User: How does an antibody grip a site that combines hydrophobic strands, charged side chains and a glycine-ended tail with little but backbone to offer? The target is the bacterial molybdopterin synthase sulfur carrier subunit.

Target: MRILLPTHVQSYTGGTAELDLPDAPTLAALFVELDARYPGLRFRVIDEQGAMRPHFKAFVNGEIERDMRAALPAGAEVMLVAALSGG

Starting antibody Fv: VH: QVQLQQSGPRLVRPSQTLSLTCAISGDSITKTLIMWSWIRQSPSRGLEWLGRTEVYGGQDNYYAVSVKSRITVNPDTSRNQFTLQLNSVTPEDTALYYCARGGISYSGSSDSHYWGQGTLVTVSS VL: QSALTQPASVSGSPGQSITISCTGTSSDVIDYDFASWYQQHPDKAPKVLLYDVSKRPSGVSSRFSGSKSGNTASLTISGLQAEDQADYHCSSLTDSGNTVFGGGTKLTVL

Co-folded model of the target and the binder:
């Protein structure tokens, strides 16, 4: 599973913009794994209720995925994006 | 080049609905990673963000708490435009209204921040 | 009352550097990694100078730079020029995804 990160979270990965991780079954599970490797990353993007913060979006194989519990395809590319602000 | 052209009435009576249109040229309203916003400006309140619509894989709308009960922002994909509707206006809604295009972060180098020319709307009896 | 506080005015002479601050003033959670800066000349729409704290859109002079520390974002203008005389606005996002603006700063170039 290939993970693309916006600059807004790259401080948690030491500046790395792209990760290759074992497949996760859902976005929720992916962020648990990301946080285990990079402490604090999950809370930066996900709130206390388990919802993605509104100024972040996740795209799975180029399609927006709003459901944190939806099944992810094997070998998916997950792109996390963030607002540019001002709008 | 992207341009935002505003239209709509300049005088609205109290309790009526303020309606403005922002027509987009040089870009598509359905473009992903774009935020389509309404902002207003007055001497007493400065710049005030009112709300936005995001039109990709559906529609997500976000509204300022101060106007959330009265505001609607709607895309019109067939006309490549988006609208502001503000219900039950009072003289406190008198302002210069702007539409704006902002972006969501991605790896490209495109300039994604454009503002309309502004529409001065007076709310008066 | 704005959730972001800016000085009402600043001034400088041609060639100097000036800094405009933008500081959180409420209990609202503001994400300063999304700080943006706008220049507005009289009777004109605002123009984006900086986004994501320090990124410049194409065509914006490198004389404009941005930073953040704690609850404060800063705009620095180096090599001040007469055409820099304008209003400057900051903005950022709340943790709920709403945009907030500062009260604006009038820059006078003497």
């Amino acid at each position: 599973m290939r993970i693309l990160l916006p600059t807004h979270v790259q401080s948690y990965t030491g500046g790395t913009a792209e990760l290759d991780l074992p497949d996760a079954p859902t976005l929720a599970a992916l962020f648990v794994e990301l946080d285990a490797r990079y402490p604090g990353l999950r809370f930066r993007v996900i709130d206390e209720q388990g919802a993605m913060r509104p100024h972040f979006k996740a795209f799975v194989n180029g399609e927006i995925e709003r459901d944190m519990r939806a099944a992810l395809p094997a070998g998916a590319e997950v792109m996390l994006v963030a607002a540019l602000s001002g709008g | 080049q992207v341009q935002l052209q505003q239209s709509g009435p300049r005088l609205v009576r109290p309790s009526q609905t303020l309606s403005l249109t922002c027509a987009i040229s040089g870009d598509s309203i359905t473009k992903t990673l774009i935020m389509w916003s309404w902002i207003r400006q007055s001497p007493s309140r400065g710049l005030e963000w009112l709300g936005r619509t995001e039109v990709y894989g559906g529609q997500d709308n976000y509204y300022a708490v101060s106007v959330k009960s009265r505001i609607t922002v709607n895309p019109d994909t067939s006309r490549n435009q988006f609208t502001l509707q503000l219900n039950s206006v009072t003289p406190e809604d008198t302002a210069l209204y702007y539409c704006a295009r902002g972006g969501i972060s991605y790896s490209g180098s495109s300039d994604s921040h454009y503002w309309g020319q502004g529409t001065l709307v007076t709310v008066s009896s | 009352q704005s959730a972001l506080t800016q000085p009402a005015s600043v001034s400088g002479s041609p060639g100097q550097s000036i800094t405009i601050s933008c500081t959180g003033t409420s209990s609202d959670v503001i994400d300063y990694d999304f700080a943006s800066w706008y220049q507005q000349h009289p009777d004109k729409a605002p123009k984006v100078l900086l986004y994501d704290v320090s990124k410049r859109p194409s065509g914006v002079s490198s004389r404009f730079s941005g930073s953040k520390s704690g609850n404060t974002a800063s705009l620095t203008i180096s090599g001040l020029q007469a055409e820099d005389q304008a209003d400057y606005h900051c903005s950022s996002l709340t943790d709920s995804g709403n945009t907030v603006f500062g009260g604006g700063t009038k820059l006078t170039v003497l």

Expert: It has to cover nonpolar surface while finding partners for the polar groups it buries. All structures and binding effects here are computed, not measured. H: and L: mark the antibody's heavy and light chains, target residues have no prefix, and numbering is sequential along each chain. Each variant is compared with the reference, the best design so far.

User: Is H:serine 105 to glutamate, with H:histidine 113 to lysine, bad news for binding?

Expert: No, the prediction is neutral, so the reference stays. Position 105 bonds to Ala82 through its backbone, which glutamate preserves. H:Lys113 keeps the hydrogen bond to Ser85 but gives up histidine's contact with Leu84.

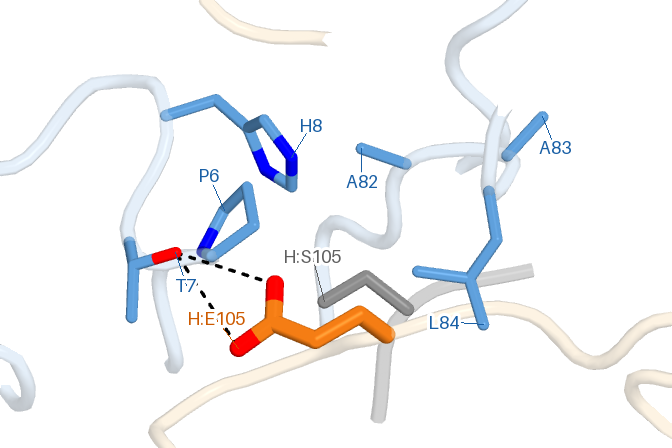
H:serine 105 to glutamate near Ala82 and Leu84, with the old side chain gray, the new one orange and target residues blue. The close-ups each come from a single predicted structure, whose polar contacts are dashed; some don't hold up in repeat predictions, and the text doesn't count them.

User: Does the H:glycine 57 to valine variant hold the target more tightly?

Expert: Seemingly not; its predicted grip stays similar, and glycine remains. Where glycine has no steady contact, valine touches Lys57 and Ile64 and bonds through its backbone to Arg66. However, H:Tyr56 loses Ile64, so the neighbors may simply be trading contacts.

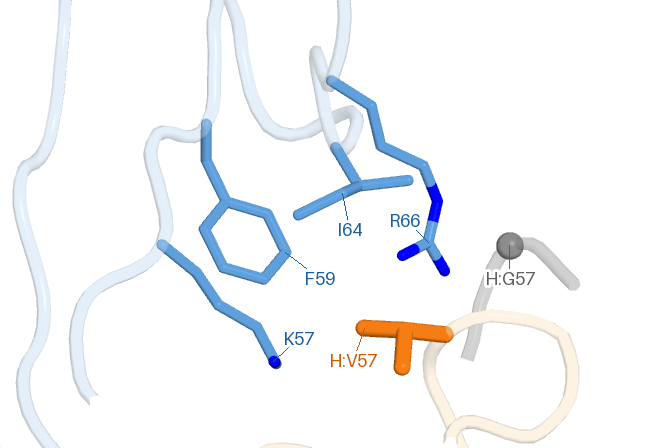
H:glycine 57 to valine, with Lys57, Ile64 and Arg66.

User: Could H:serine 112 to threonine plus L:serine 96 to aspartate weaken the interaction?

Expert: Unlikely; it is predicted to stay similar, and neither is kept. Before and after, these positions only graze Leu84 and Pro54, respectively, which probably leaves their side chains little influence.

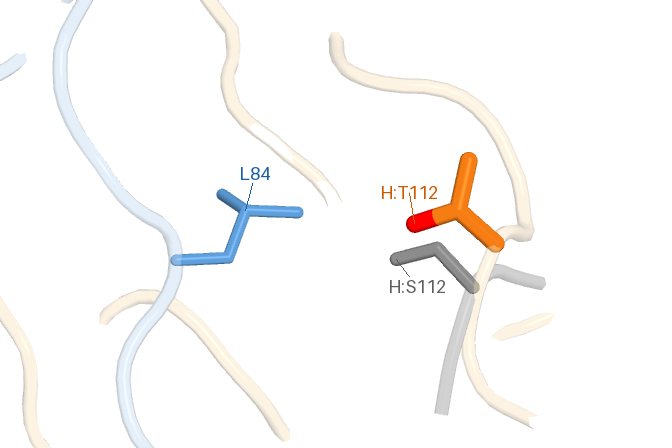
H:serine 112 to threonine, with Leu84.

User: What is the expected affinity change for H:isoleucine 104 to tyrosine?

Expert: An increase, making this the reference. Isoleucine, in the third heavy-chain loop, covers Ala82 and Ala83. Tyrosine keeps both and also reaches His55, Lys57 and Val81. The small alanines plausibly leave room for a broad ring to lie across the strand.

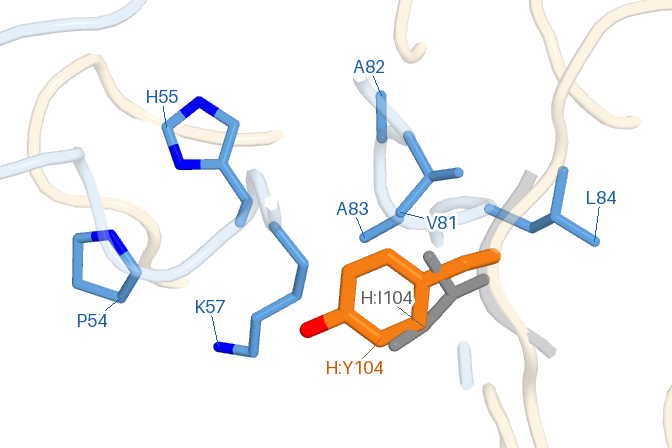
H:isoleucine 104 to tyrosine, with His55, Lys57, Val81, Ala82 and Ala83.

User: What's the binding outcome of H:aspartate 60 to leucine with H:serine 105 to lysine?

Expert: A predicted reduction, so both are dropped. Leucine still touches Arg66 but cannot replace aspartate's salt bridges to Lys57 and Arg66. H:Lys105 keeps serine's contacts. Lost charge pairing is a likely cause, though either mutation could contribute.

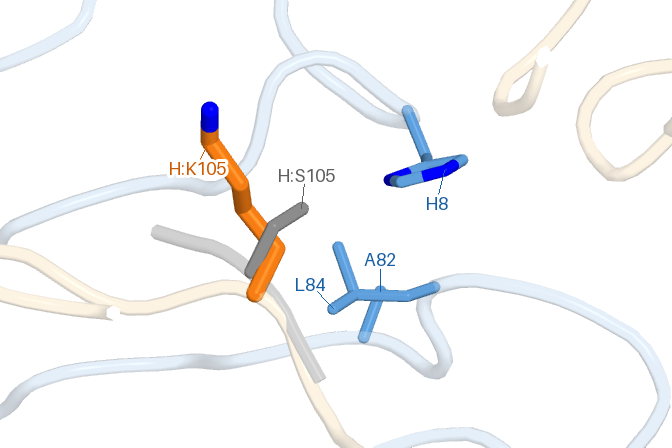
H:serine 105 to lysine, with His8, Ala82 and Leu84.

User: Is H:aspartate 111 to methionine, with L:serine 91 to asparagine, bad news for binding?

Expert: No, good news: predicted binding rises, and both enter the reference. The old residues hardly reach the target. Methionine now lays a nonpolar chain against Leu84, while asparagine hydrogen-bonds to the Gly86 backbone, as L:Tyr38 loses its own bond there. Neither mutation can take the credit alone.

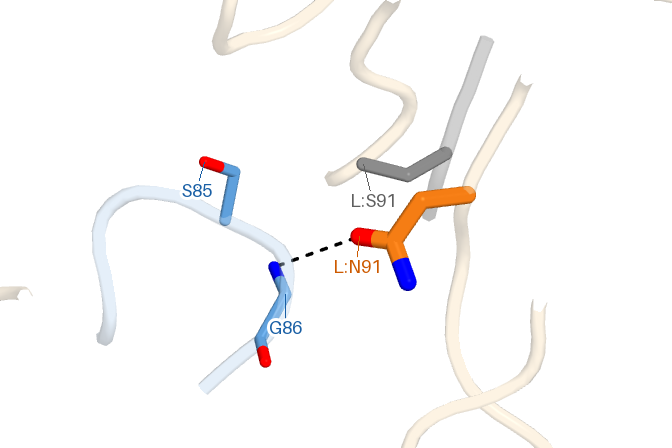
L:serine 91 to asparagine, with Ser85 and Gly86.

User: Does L:serine 36 to isoleucine with L:leucine 93 to phenylalanine tighten the hold?

Expert: Seemingly not; the modelled grip is similar, and the reference stands. Isoleucine meets Ser85 more fully, and phenylalanine adds Ala83 and Ser85 to leucine's His55 contact. Extra nonpolar bulk around a polar serine may earn little.

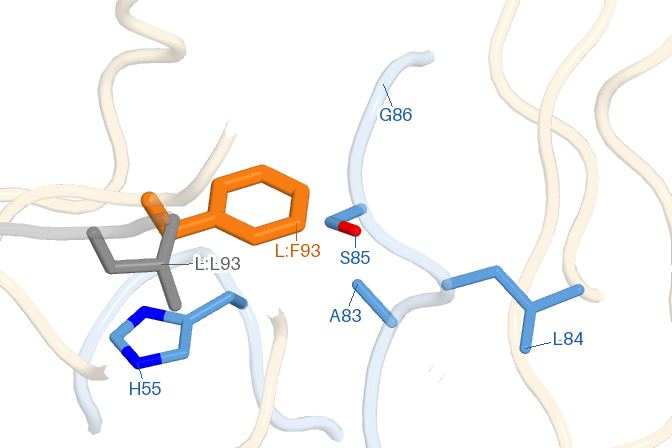
L:leucine 93 to phenylalanine, with His55, Ala83 and Ser85.

User: Could H:tyrosine 104 to threonine weaken the interaction?

Expert: Yes, it is predicted to, so tyrosine stays. Threonine retains Val81, Ala82 and Ala83 but falls short of Lys57. Elsewhere, H:Met111 loses Leu84 and H:Arg52 loses its bond to Pro54. This supports the idea that the ring's reach matters.

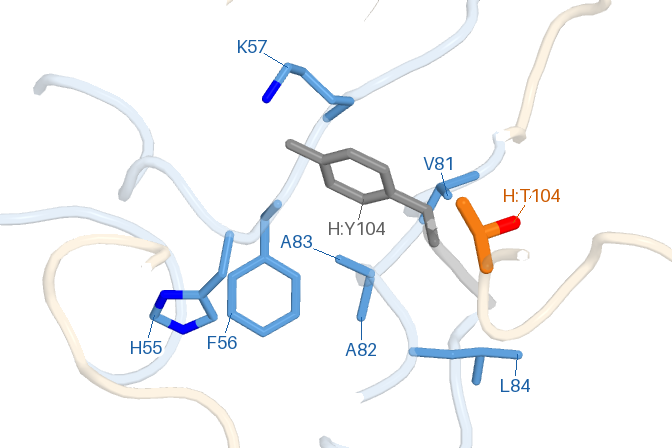
H:tyrosine 104 to threonine, with Lys57, Val81, Ala82 and Ala83.

User: What affinity change is expected for H:serine 105 to valine?

Expert: A decrease, so serine stays. Valine preserves the backbone pairing with Ala82 and the Leu84 contact, but lacks the hydroxyl that also bonds to Ala82 in this reference. That loss or valine's branching may be responsible, although glutamate is tolerated in the earlier paired variant.

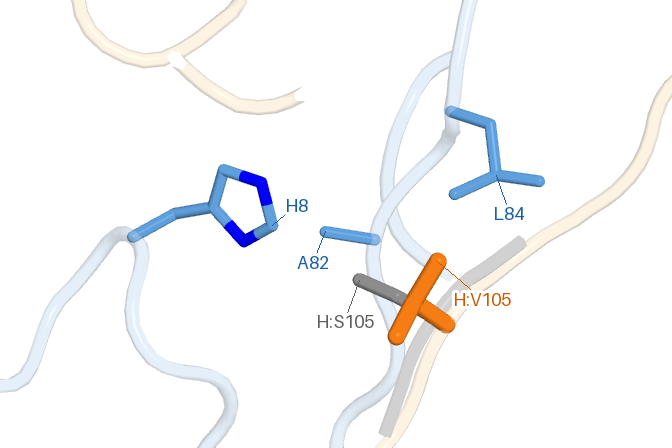
H:serine 105 to valine, with Ala82 and Leu84.

User: What's the binding outcome of H:tyrosine 56 to valine?

Expert: No meaningful shift is predicted, and the reference is unchanged. Valine keeps the Ile64 contact and the backbone bond to Arg66, and adds Phe59. A smaller hydrophobic side chain appears sufficient here.

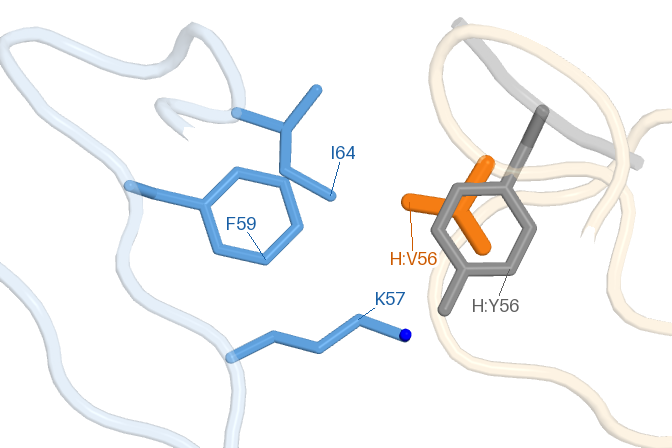
H:tyrosine 56 to valine, with Phe59 and Ile64.

User: Is H:leucine 33 to phenylalanine bad news for binding?

Expert: No, computed binding rises, and this becomes the reference. Leucine, in the first heavy-chain loop, touches only Phe59 in the outgoing reference. Phenylalanine spans Phe59, Met79 and Val81, and H:Tyr56 also gains Phe59. The larger ring seems to cover this hydrophobic patch better.

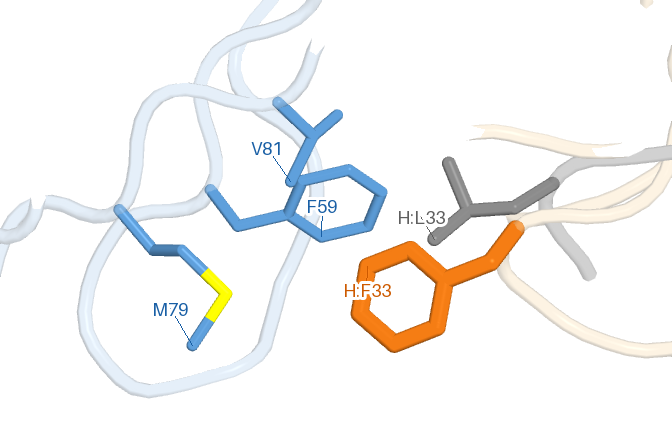
H:leucine 33 to phenylalanine, with Phe59, Met79 and Val81.

User: Does the H:glycine 57 to tyrosine variant hold on more tightly?

Expert: Seemingly not; its predicted grip loosens, so glycine stays. Tyrosine reaches Phe59 and Ile64 but loses the backbone bond that glycine now makes to Arg66. H:Thr32 also loses Phe59 and H:Tyr56 loses Ile64, suggesting that the ring displaces its neighbors.

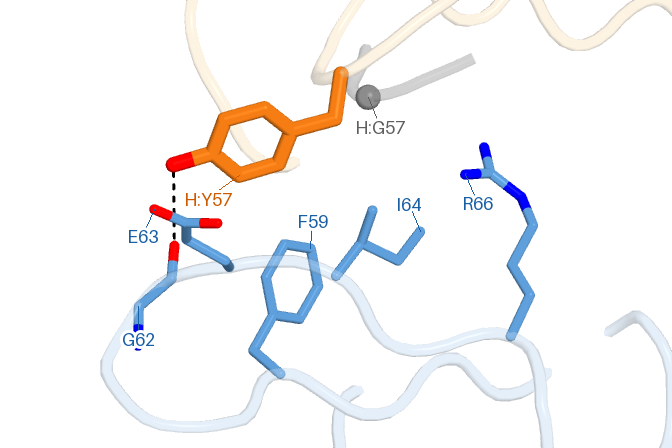
H:glycine 57 to tyrosine, with Phe59, Ile64 and Arg66.

User: Could H:glycine 58 to asparagine weaken the interaction?

Expert: Yes, weakening is predicted, and it is not kept. Asparagine gains a backbone bond to Arg66, which glycine only brushes, but H:Gly57 loses its own bond and H:Asp60 no longer rests against that arginine. Glycine may permit a loop shape that serves these neighbors better.

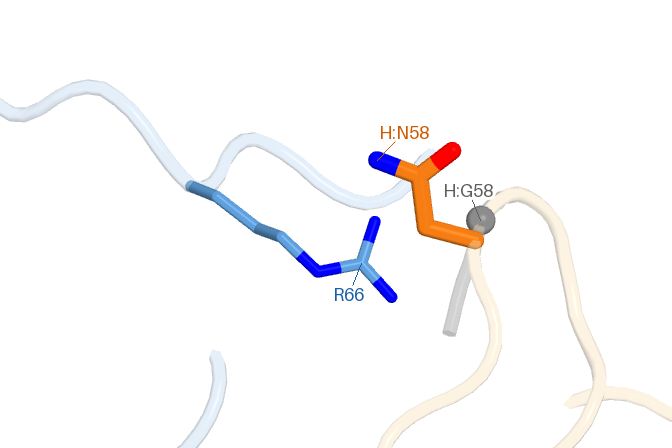
H:glycine 58 to asparagine, with Arg66.

User: What is the expected affinity change for H:phenylalanine 33 to leucine with H:glycine 58 to serine?

Expert: A decrease, so the reference holds. Leucine gives up Met79, reversing a favorable mutation. Serine bonds to Arg66 while H:Gly57 loses its bond, much as with asparagine. Both mutations plausibly contribute.

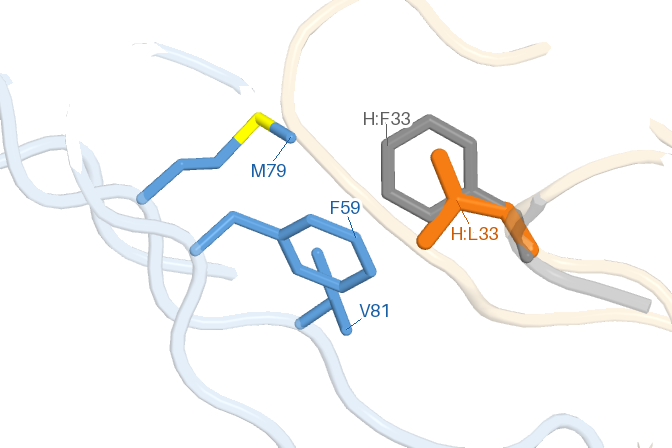
H:phenylalanine 33 to leucine, with Phe59, Met79 and Val81.

User: What's the binding outcome of H:glycine 57 to leucine with L:tyrosine 32 to phenylalanine?

Expert: A computed reduction, and neither is kept. Leucine, like tyrosine at that position, exchanges the Arg66 bond for contact with Phe59 and Ile64 at its neighbors' expense. L:Phe32 loses tyrosine's contact with Arg44, so either chain could account for the decline.

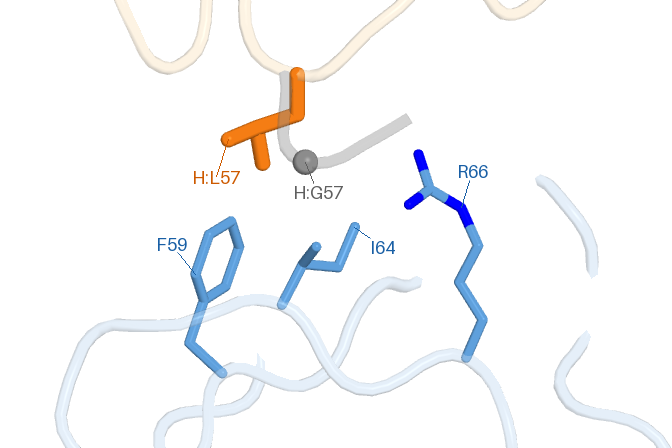
H:glycine 57 to leucine, with Phe59, Ile64 and Arg66.

User: Is H:threonine 32 to lysine, with L:asparagine 91 to serine, bad news for binding?

Expert: No, predicted binding rises, and both join the reference. Lysine keeps threonine's Phe59 contact and is long enough to hydrogen-bond to the Gly62 backbone. The restored serine bonds to Ser85 instead of Gly86. Elsewhere, H:Tyr56 bonds to Glu63 and H:Tyr104 to Lys57, while H:Asp60 loses its Lys57 salt bridge. The gain belongs to the pair.

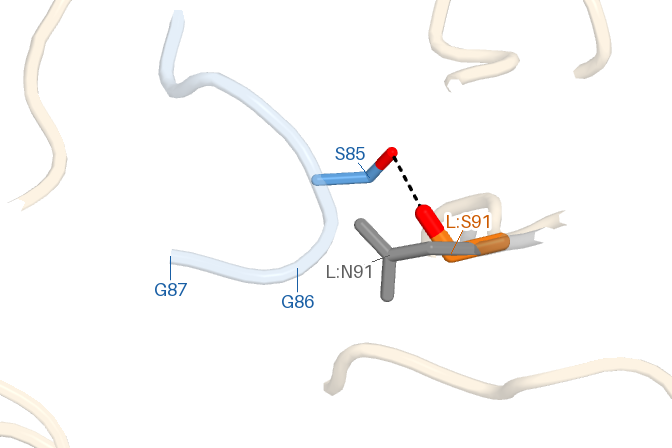
L:asparagine 91 to serine, with Ser85, Gly86 and Gly87.

User: Does H:lysine 32 to proline with H:histidine 113 to threonine tighten the hold?

Expert: Seemingly not; the predicted grip stays similar, and the reference stands. Proline loses the Gly62 bond and most contact with Phe59, and threonine leaves Leu84. The returning salt bridge between H:Asp60 and Lys57 may compensate, but the contacts don't clearly explain this tolerance.

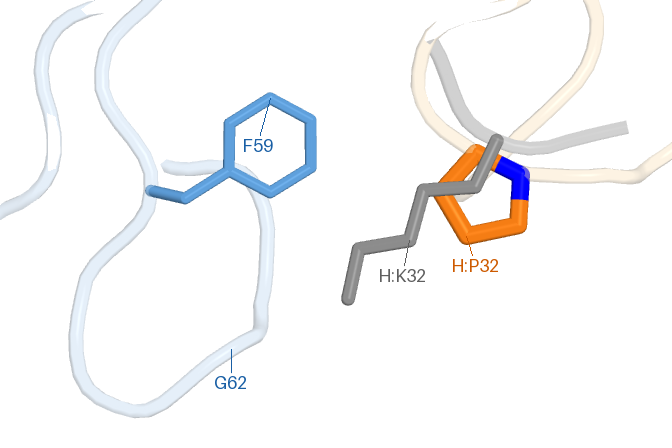
H:lysine 32 to proline, with Phe59 and Gly62.

User: Could H:glycine 102 to glutamate with H:tyrosine 104 to aspartate weaken the interaction?

Expert: Yes, a large loss is predicted, and both are dropped. The variant has no reliably modelled binding position, so its contacts are unknown. In the reference, H:Gly102 skims Gly87 and H:Tyr104 covers a mostly nonpolar strand. Removing that ring and placing negative charges in this region is probably costly.

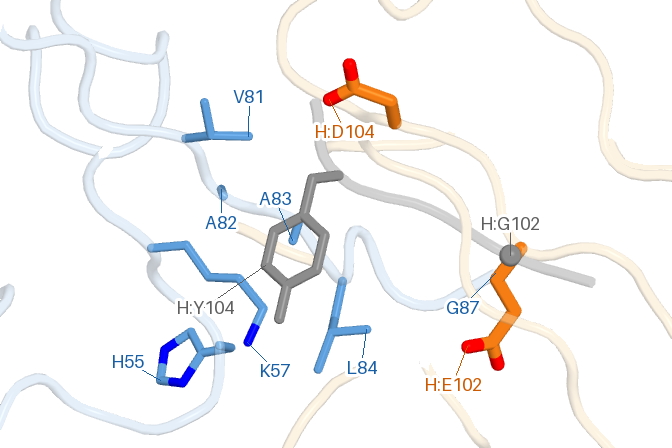
H:tyrosine 104 to aspartate and H:glycine 102 to glutamate, with Lys57, Val81, Ala82, Ala83 and Gly87.

User: Which design is best overall?

Expert: The one carrying H:Lys32, H:Phe33, H:Tyr104 and H:Met111, with the starting light chain. It is predicted to bind far better than the start, through a confidently modelled interface.

Final design: VH: QVQLQQSGPRLVRPSQTLSLTCAISGDSITKKFIMWSWIRQSPSRGLEWLGRTEVYGGQDNYYAVSVKSRITVNPDTSRNQFTLQLNSVTPEDTALYYCARGGYSYSGSSMSHYWGQGTLVTVSS VL: QSALTQPASVSGSPGQSITISCTGTSSDVIDYDFASWYQQHPDKAPKVLLYDVSKRPSGVSSRFSGSKSGNTASLTISGLQAEDQADYHCSSLTDSGNTVFGGGTKLTVL

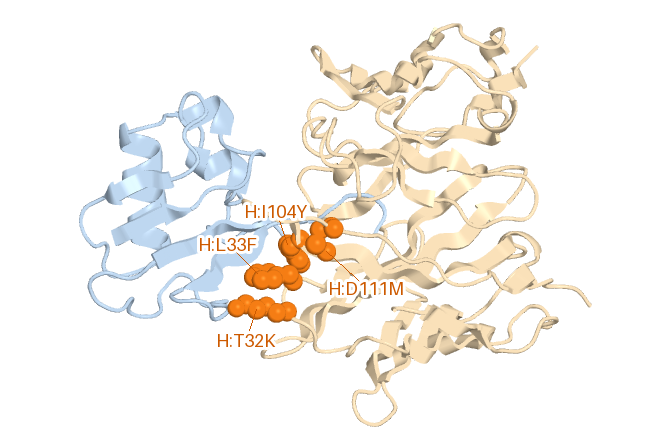
The final complex, with the target pale blue, the binder pale orange and side chains that differ from the start as orange spheres.

User: What does this target want from a binder?

Expert: The predictions favor aromatic rings over its strands: H:Phe33 against Phe59 and Met79, and H:Tyr104 across Lys57 and Val81 to Ala83. H:Met111 against Leu84 and H:Lys32 near Gly62 also fit, though their support comes from paired mutations.

Around that core, they favor polar partners: H:Gly103 and H:Ser105 pairing with the target backbone, and small hydroxyl side chains at H:Ser37, L:Ser36 and L:Ser91 along the tail. Acidic residues meet the positive charges, with H:Glu54 at Lys57, H:Asp60 at Arg66, and L:Asp31 and L:Asp33 at Arg44.

They disfavor shrinking either ring, putting valine at H:105, adding acids at H:102 and H:104 together, replacing H:Gly58, or going bulkier than valine at H:57. New contacts appear to help little when they only displace a neighbor's.